# Reading the interface of a minibinder against a DUF1795 protein

The starting design was a helical minibinder of 90 residues, set against a DUF1795 domain-containing protein. All structures and binding outcomes described here were computed by prediction, and none was measured.

Target sequence: MQYHIQEATFDLPEGSFIDRSVNVLVFGDPALPFSVVITRDYFDEGGSVEQLLREQVKALSTSGKQFKELEFGTTHLPLNAPAGAPSSGGAHNAAGAYVTYTKQGHPIHQKVVLAEMPGRRALVVTGTYAGLWKEEHVAHWASILHSLRLRA

Starting design: MSEKEKKLEELLEKFRNLAKAAALEFSLWDSEEEQKAAAIFLSFAENANTKEEAAERLKEAKEAKEKVKSEYIKLSFEQHIESLKEILSV

Predicted structure:
């Protein structure tokens, strides 16, 4: 079967695999960057976006000190799905979290959005900065999330 | 148009664009408080065409911040107000 990356496609042998691909975007000063990381995950049978995100937040809570969950809730992610879908607000479920923690002496501020994709896959978008986000970080984050489009 | 007027118009456009970004970020969340915050910052994109109008919008946002119950949303209001205020030195 054909596998796609940004620059190319190639054929994979017949068989199953788990896609653990990661996209990492780094903005600003490399010594103190704003980072957006895109990861992939899979739902358990009957799992929800809230359940999967809760598991990810729980795992994250053990990797730093002074962990605090400041926000957790449902989100609306405008994936630019075709009009006429009966699920105007419910076609794609998404959830988000805002957490802070200390890692190696740095105060980390991190926002996560987890959205359900076709095929019971999850797309996870994580923004991270060592400090309170600046307005340019908010603009990058908002632009990415509001411009997401499903590939046909 | 003078260079001073052109420079001010560029700063106002930046102000409106960053306020729109704040509105879009708030609008991602389904909570009623965040949806109300989104509407407030979205109004900046439409109703901040002079330095005086921008200052009035910031005053309105500061007043709205005081009514917010969520500590995170209140912190986000303050962050955005301070950032936008700095762009125009108001």

Binder helix 1 lay along a target helix, with L18, A21 and L24 against target E135, A139 and H146, respectively. Binder E25 formed a salt bridge with target K111, and binder L28 rested on target L145 and H146. The following loop carried W29 and D30 onto the target's strands. From helix 4, Y72 met target E71, Q79 reached target L132 and W133, and H80 and S83 touched target E135.

Each trial mutated the parent, meaning the best design up to that point. All mutations were in the binder.

## The target's strands and the end of helix 1

Trial 1 combined A21->S and Y72->F, and the modelled variant seemed no different as a binder. Serine sat on target A139 as alanine had, while phenylalanine kept the contact with target E71 and added Y98. The tyrosine hydroxyl looked dispensable, but the extra contact brought no evident benefit, and the parent was kept.

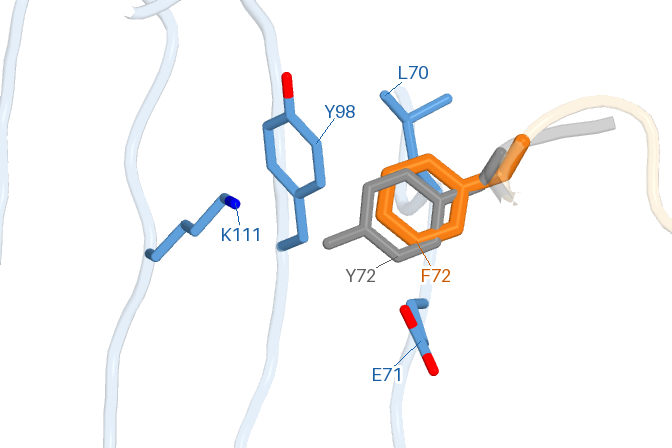
Y72->F beside target L70, E71, Y98 and K111, with the old side chain in gray, the new one in orange and target residues in blue. These views use one predicted model apiece and draw its polar contacts as dashes; a bond that most other predictions lack is treated as absent in the text.

Trial 2 paired L28->K with Y72->R, and predicted affinity came out far behind the parent's. Binder L28 had packed against target L145 and H146 while its backbone hydrogen-bonded to that of target H76, and binder Y72 had lain on target E71. The variant could not be placed reliably, so its contacts are unknown. Burying a charge at the leucine site may have been costly, though the arginine could also have contributed.

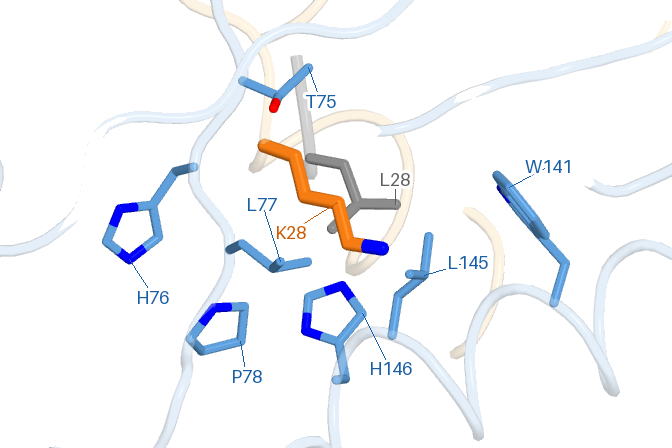
L28->K, overlaid on the parent's pose, near target H76, L77, L145 and H146.

Trial 3 tested D30->E alone, which badly hurt predicted binding. The aspartate had touched target T74 and T75, holding T74 through a backbone pairing and a further hydrogen bond. With glutamate, no dependable arrangement emerged. Since the charge was unchanged, the likely difficulty was an extra methylene where the two backbones ran close together.

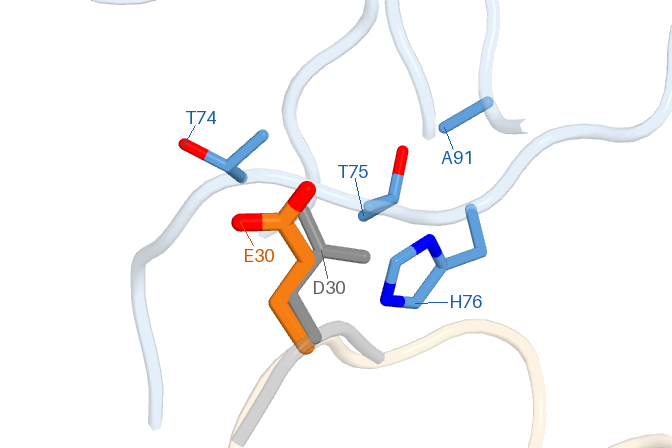
D30->E with target T74, T75 and H76.

In trial 4, W29->K and H80->N left computed target engagement greatly reduced. The tryptophan had spread across target E71, T75, G96 and A97, and the histidine had hydrogen-bonded to target E135. The new complex was too uncertain to read. A glycine in a strand leaves room for a broad ring that lysine would replace poorly, but this trial did not separate the two mutations.

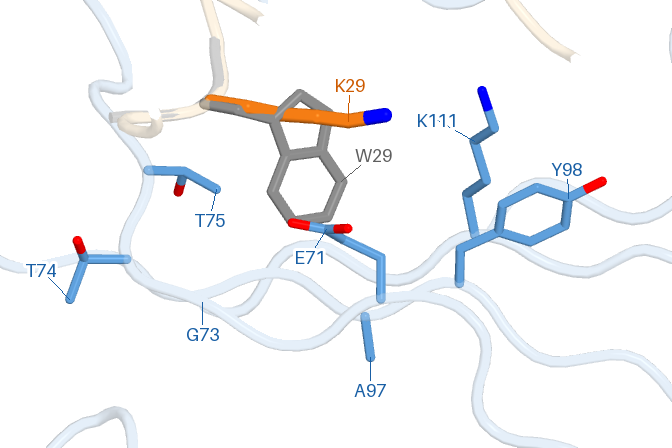
W29->K, superimposed on the parent's pose, among target E71, G73, T75 and A97.

## Helix 1 along the target helix

Trial 5 introduced A22->Y and E25->F, giving what appeared in the model to be a weaker binder. Binder A22 had only grazed target E135 and V138, whereas E25 had lain against target V138 and W141 and paired with K111. Neither new ring could be located with confidence. Losing the salt bridge is a plausible cause, as is crowding from two added aromatics.

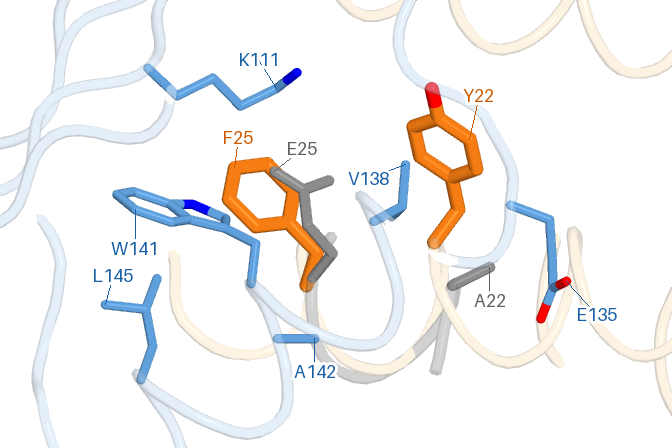
A22->Y and E25->F near target K111, E135, V138 and W141.

Trial 6 made L28->Y, and its expected affinity fell far short of the parent's. No trustworthy pose replaced the one in which leucine had fitted between target H76, L145 and H146. Here the loss belonged to position 28 alone. Together with the lysine variant, it suggested a site suited to a moderately sized aliphatic side chain.

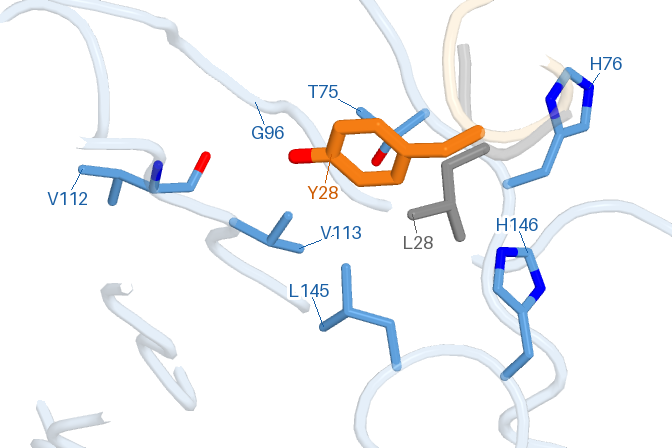
L28->Y with target T75, H76, L145 and H146.

Trial 7 examined L24->R, which neither helped nor hurt predicted binding. Arginine preserved both the packing and the backbone hydrogen bond to target H146, although binder Q79 lost its contact with target L132. A bond made by the backbone can survive a change of side chain, which may explain the tolerance. The starting design remained the parent.

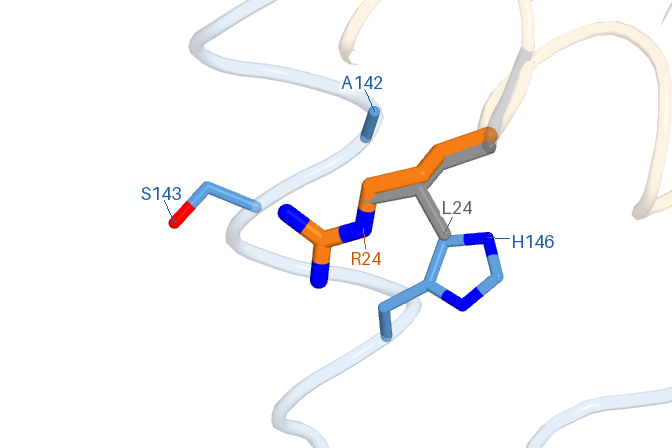
L24->R beside target A142, S143 and H146.

## Helix 4 and the surface around target E135 and V138

In trial 8, Y72->H and H80->V greatly improved modelled engagement, and the variant became the parent. Binder H72 kept the contact with target E71, added Y98 and hydrogen-bonded to K111. Binder V80 made no persistent target contact, giving up the histidine's packing on target E135 and V138 and its bond to E135.

The rest of the interface shifted too. Binder A21 gained target V138, binder E25 exchanged packing on V138 for K111, and binder L28 added a backbone hydrogen bond to target H76. Binder W29 and S83 lost target A97 and E135, respectively. The benefit could have come from the new histidine, from a reseating allowed by the smaller valine, or from both.

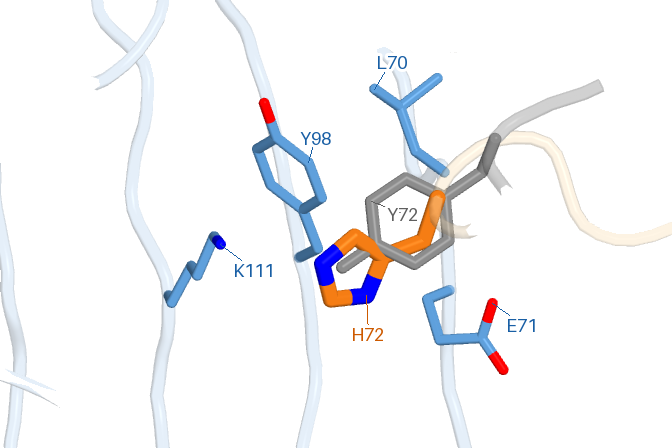
Y72->H among target L70, E71, Y98 and K111.

Trial 9 brought N17->I and A21->G, and the modelled variant seemed a stronger binder. Isoleucine lay against target E135 as asparagine had. Glycine only brushed target V138 and A142, where alanine had pressed on V138 and A139. Elsewhere, binder K14, L24 and L75 picked up target E135, A142 and L132, respectively. Removing a methyl group may have let the helices settle closer, although the isoleucine's share is unknown. Both mutations were carried forward.

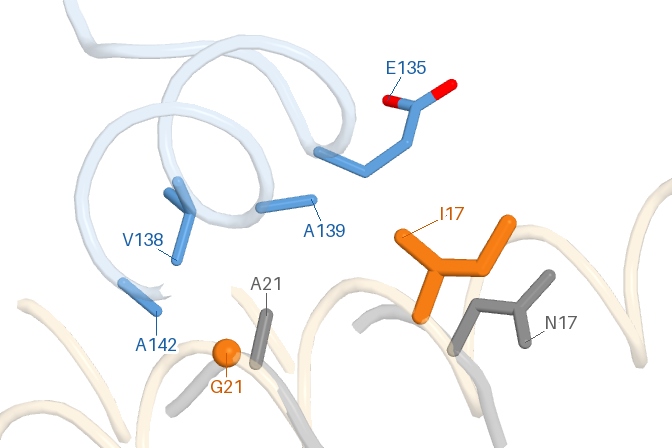
N17->I and A21->G opposite target E135, V138, A139 and A142.

Trial 10 made A22->F, and predicted affinity came out ahead of the parent's. Alanine had scarcely reached target V138, while phenylalanine packed against it, probably covering more of that hydrophobic side chain. An aromatic ring was therefore acceptable here, which cast some suspicion on E25->F in trial 5, though both the ring and the parent had differed. F22 was retained.

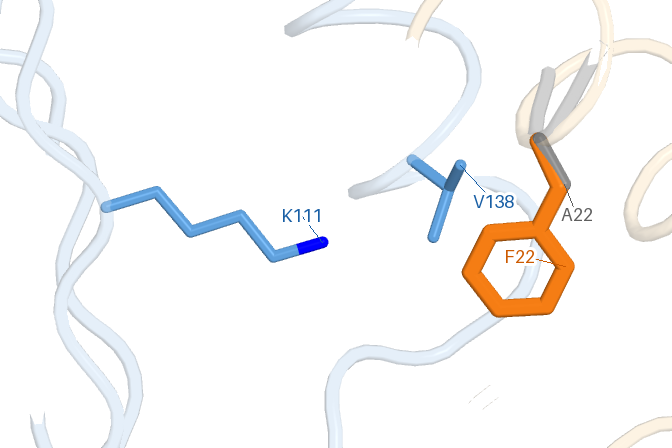
A22->F with target K111 and V138.

## Contacts at target H146, L70 and Y98

Trial 11 evaluated L24->N with E71->M, which left predicted binding about where it was. Asparagine kept the backbone hydrogen bond to target H146 but lost the leucine's packing on target A142 and H146. At binder position 71, methionine touched target L70 just as glutamate had. Side-chain packing at position 24 again looked negotiable, and neither mutation was adopted.

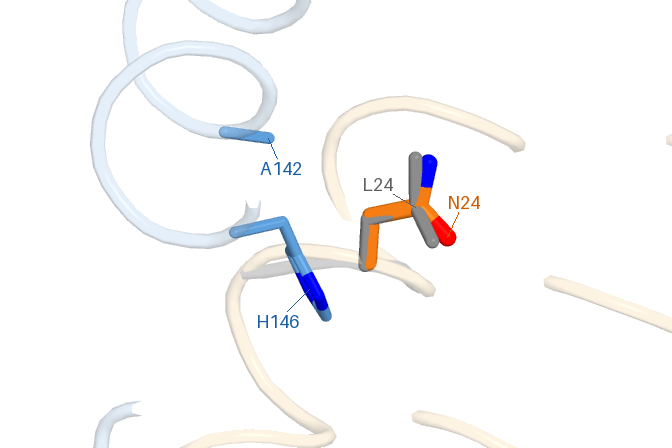
L24->N next to target A142 and H146.

In trial 12, G21->A and H72->L reduced computed engagement, so the parent stood. Alanine regained target V138 and A139, and binder L18 also reached V138, but binder K14 and I17 lost target E135 and binder L24 lost target A142. This partly reversed trial 9, as though the methyl group propped the helices apart. Leucine still touched target E71 and Y98 but lacked the backbone pairing with target L70 that H72 had by then acquired. Either change could account for the decline.

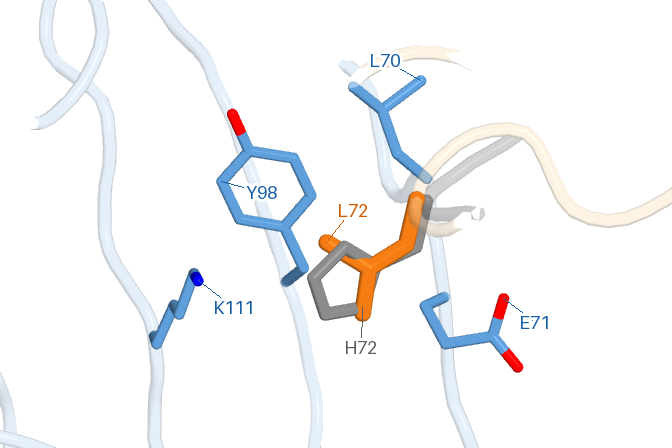
H72->L near target L70, E71, Y98 and K111.

## Helix 1 and the adjoining loop

Trial 13 combined E25->P and L28->R, and the prediction was for a much weaker binder. In the parent, E25 had engaged target K111 and W141, and L28 had met target H76, L77, L145 and H146. The variant found no convincing placement. Proline removes the charge needed for the salt bridge and tends to disrupt a helix, while arginine brings charge to a largely nonpolar site, so both were plausible culprits.

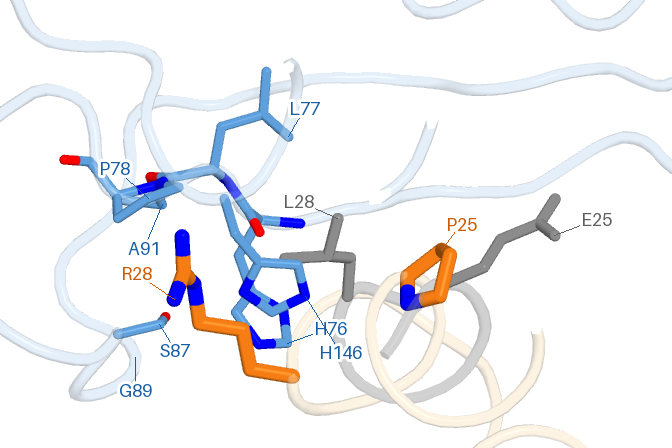
E25->P and L28->R, laid onto the parent's pose, with target H76, L77, P78 and H146.

Trial 14 made L18->H, and expected affinity came out even with the parent's. Histidine rested on target E135 as leucine had, with no added hydrogen bond. This contact apparently did not require a strictly hydrophobic residue. Leucine stayed.

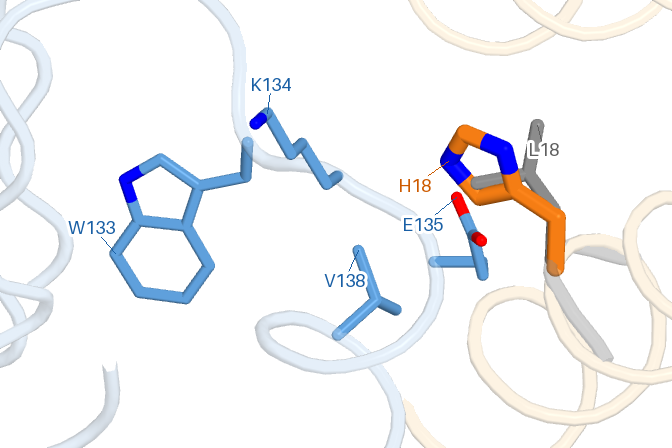
L18->H beside target W133, K134, E135 and V138.

Trial 15 tested D30->S, which made no clear difference to predicted binding and was not kept. Serine preserved the backbone pairing with target T74 and made further hydrogen bonds to that residue, including one to its backbone. The aspartate's contacts with target T75 and H76 disappeared, as did binder L28's contact with target L77. Set beside the glutamate result on an earlier parent, this suggested that a short, hydrogen-bonding side chain mattered more than negative charge.

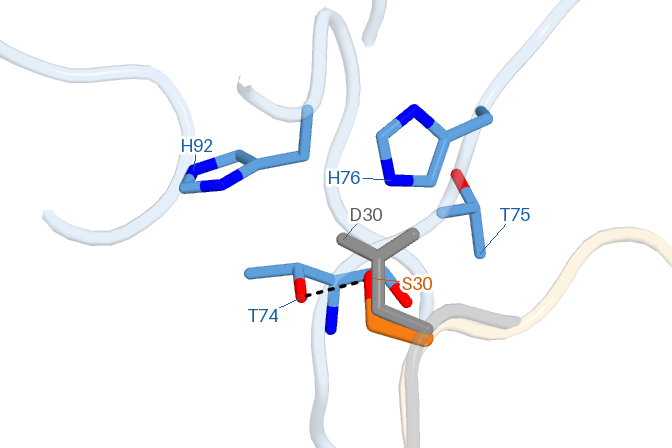
D30->S with target T74, T75, H76 and H92.

## The whole interface

The best design was the one from trial 10, carrying N17->I, A21->G, A22->F, Y72->H and H80->V. It was predicted to bind far better than the start, with a confidently modelled interface.

Final design: MSEKEKKLEELLEKFRILAKGFALEFSLWDSEEEQKAAAIFLSFAENANTKEEAAERLKEAKEAKEKVKSEHIKLSFEQVIESLKEILSV

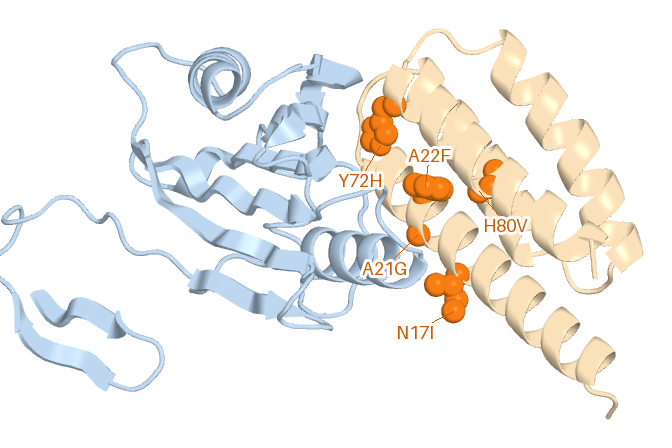
The final complex, with the target in pale blue, the binder in pale orange and side chains that differ from the start as orange spheres.

The predictions favored an anchor at the end of binder helix 1 and its loop. This comprised glutamate at 25 for target K111, leucine at 28 against target L77, L145 and H146, tryptophan at 29 across the strands, and a short polar residue at 30 bonded to target T74. Single mutations supported the preferences at 28 and 30, while those at 25 and 29 rested on contacts and paired changes.

Around that anchor, they favored phenylalanine at binder 22 to cover target V138. They also preferred glycine at 21 together with isoleucine at 17 along the target helix, and histidine at 72, by target L70 and Y98, together with valine at 80. Binder positions 18, 24 and 71 tolerated the substitutions tried. The changes to avoid, by these predictions, were tyrosine at 28 and glutamate at 30 and, less certainly, positive charge at 28 or 29 and loss of the glutamate at 25.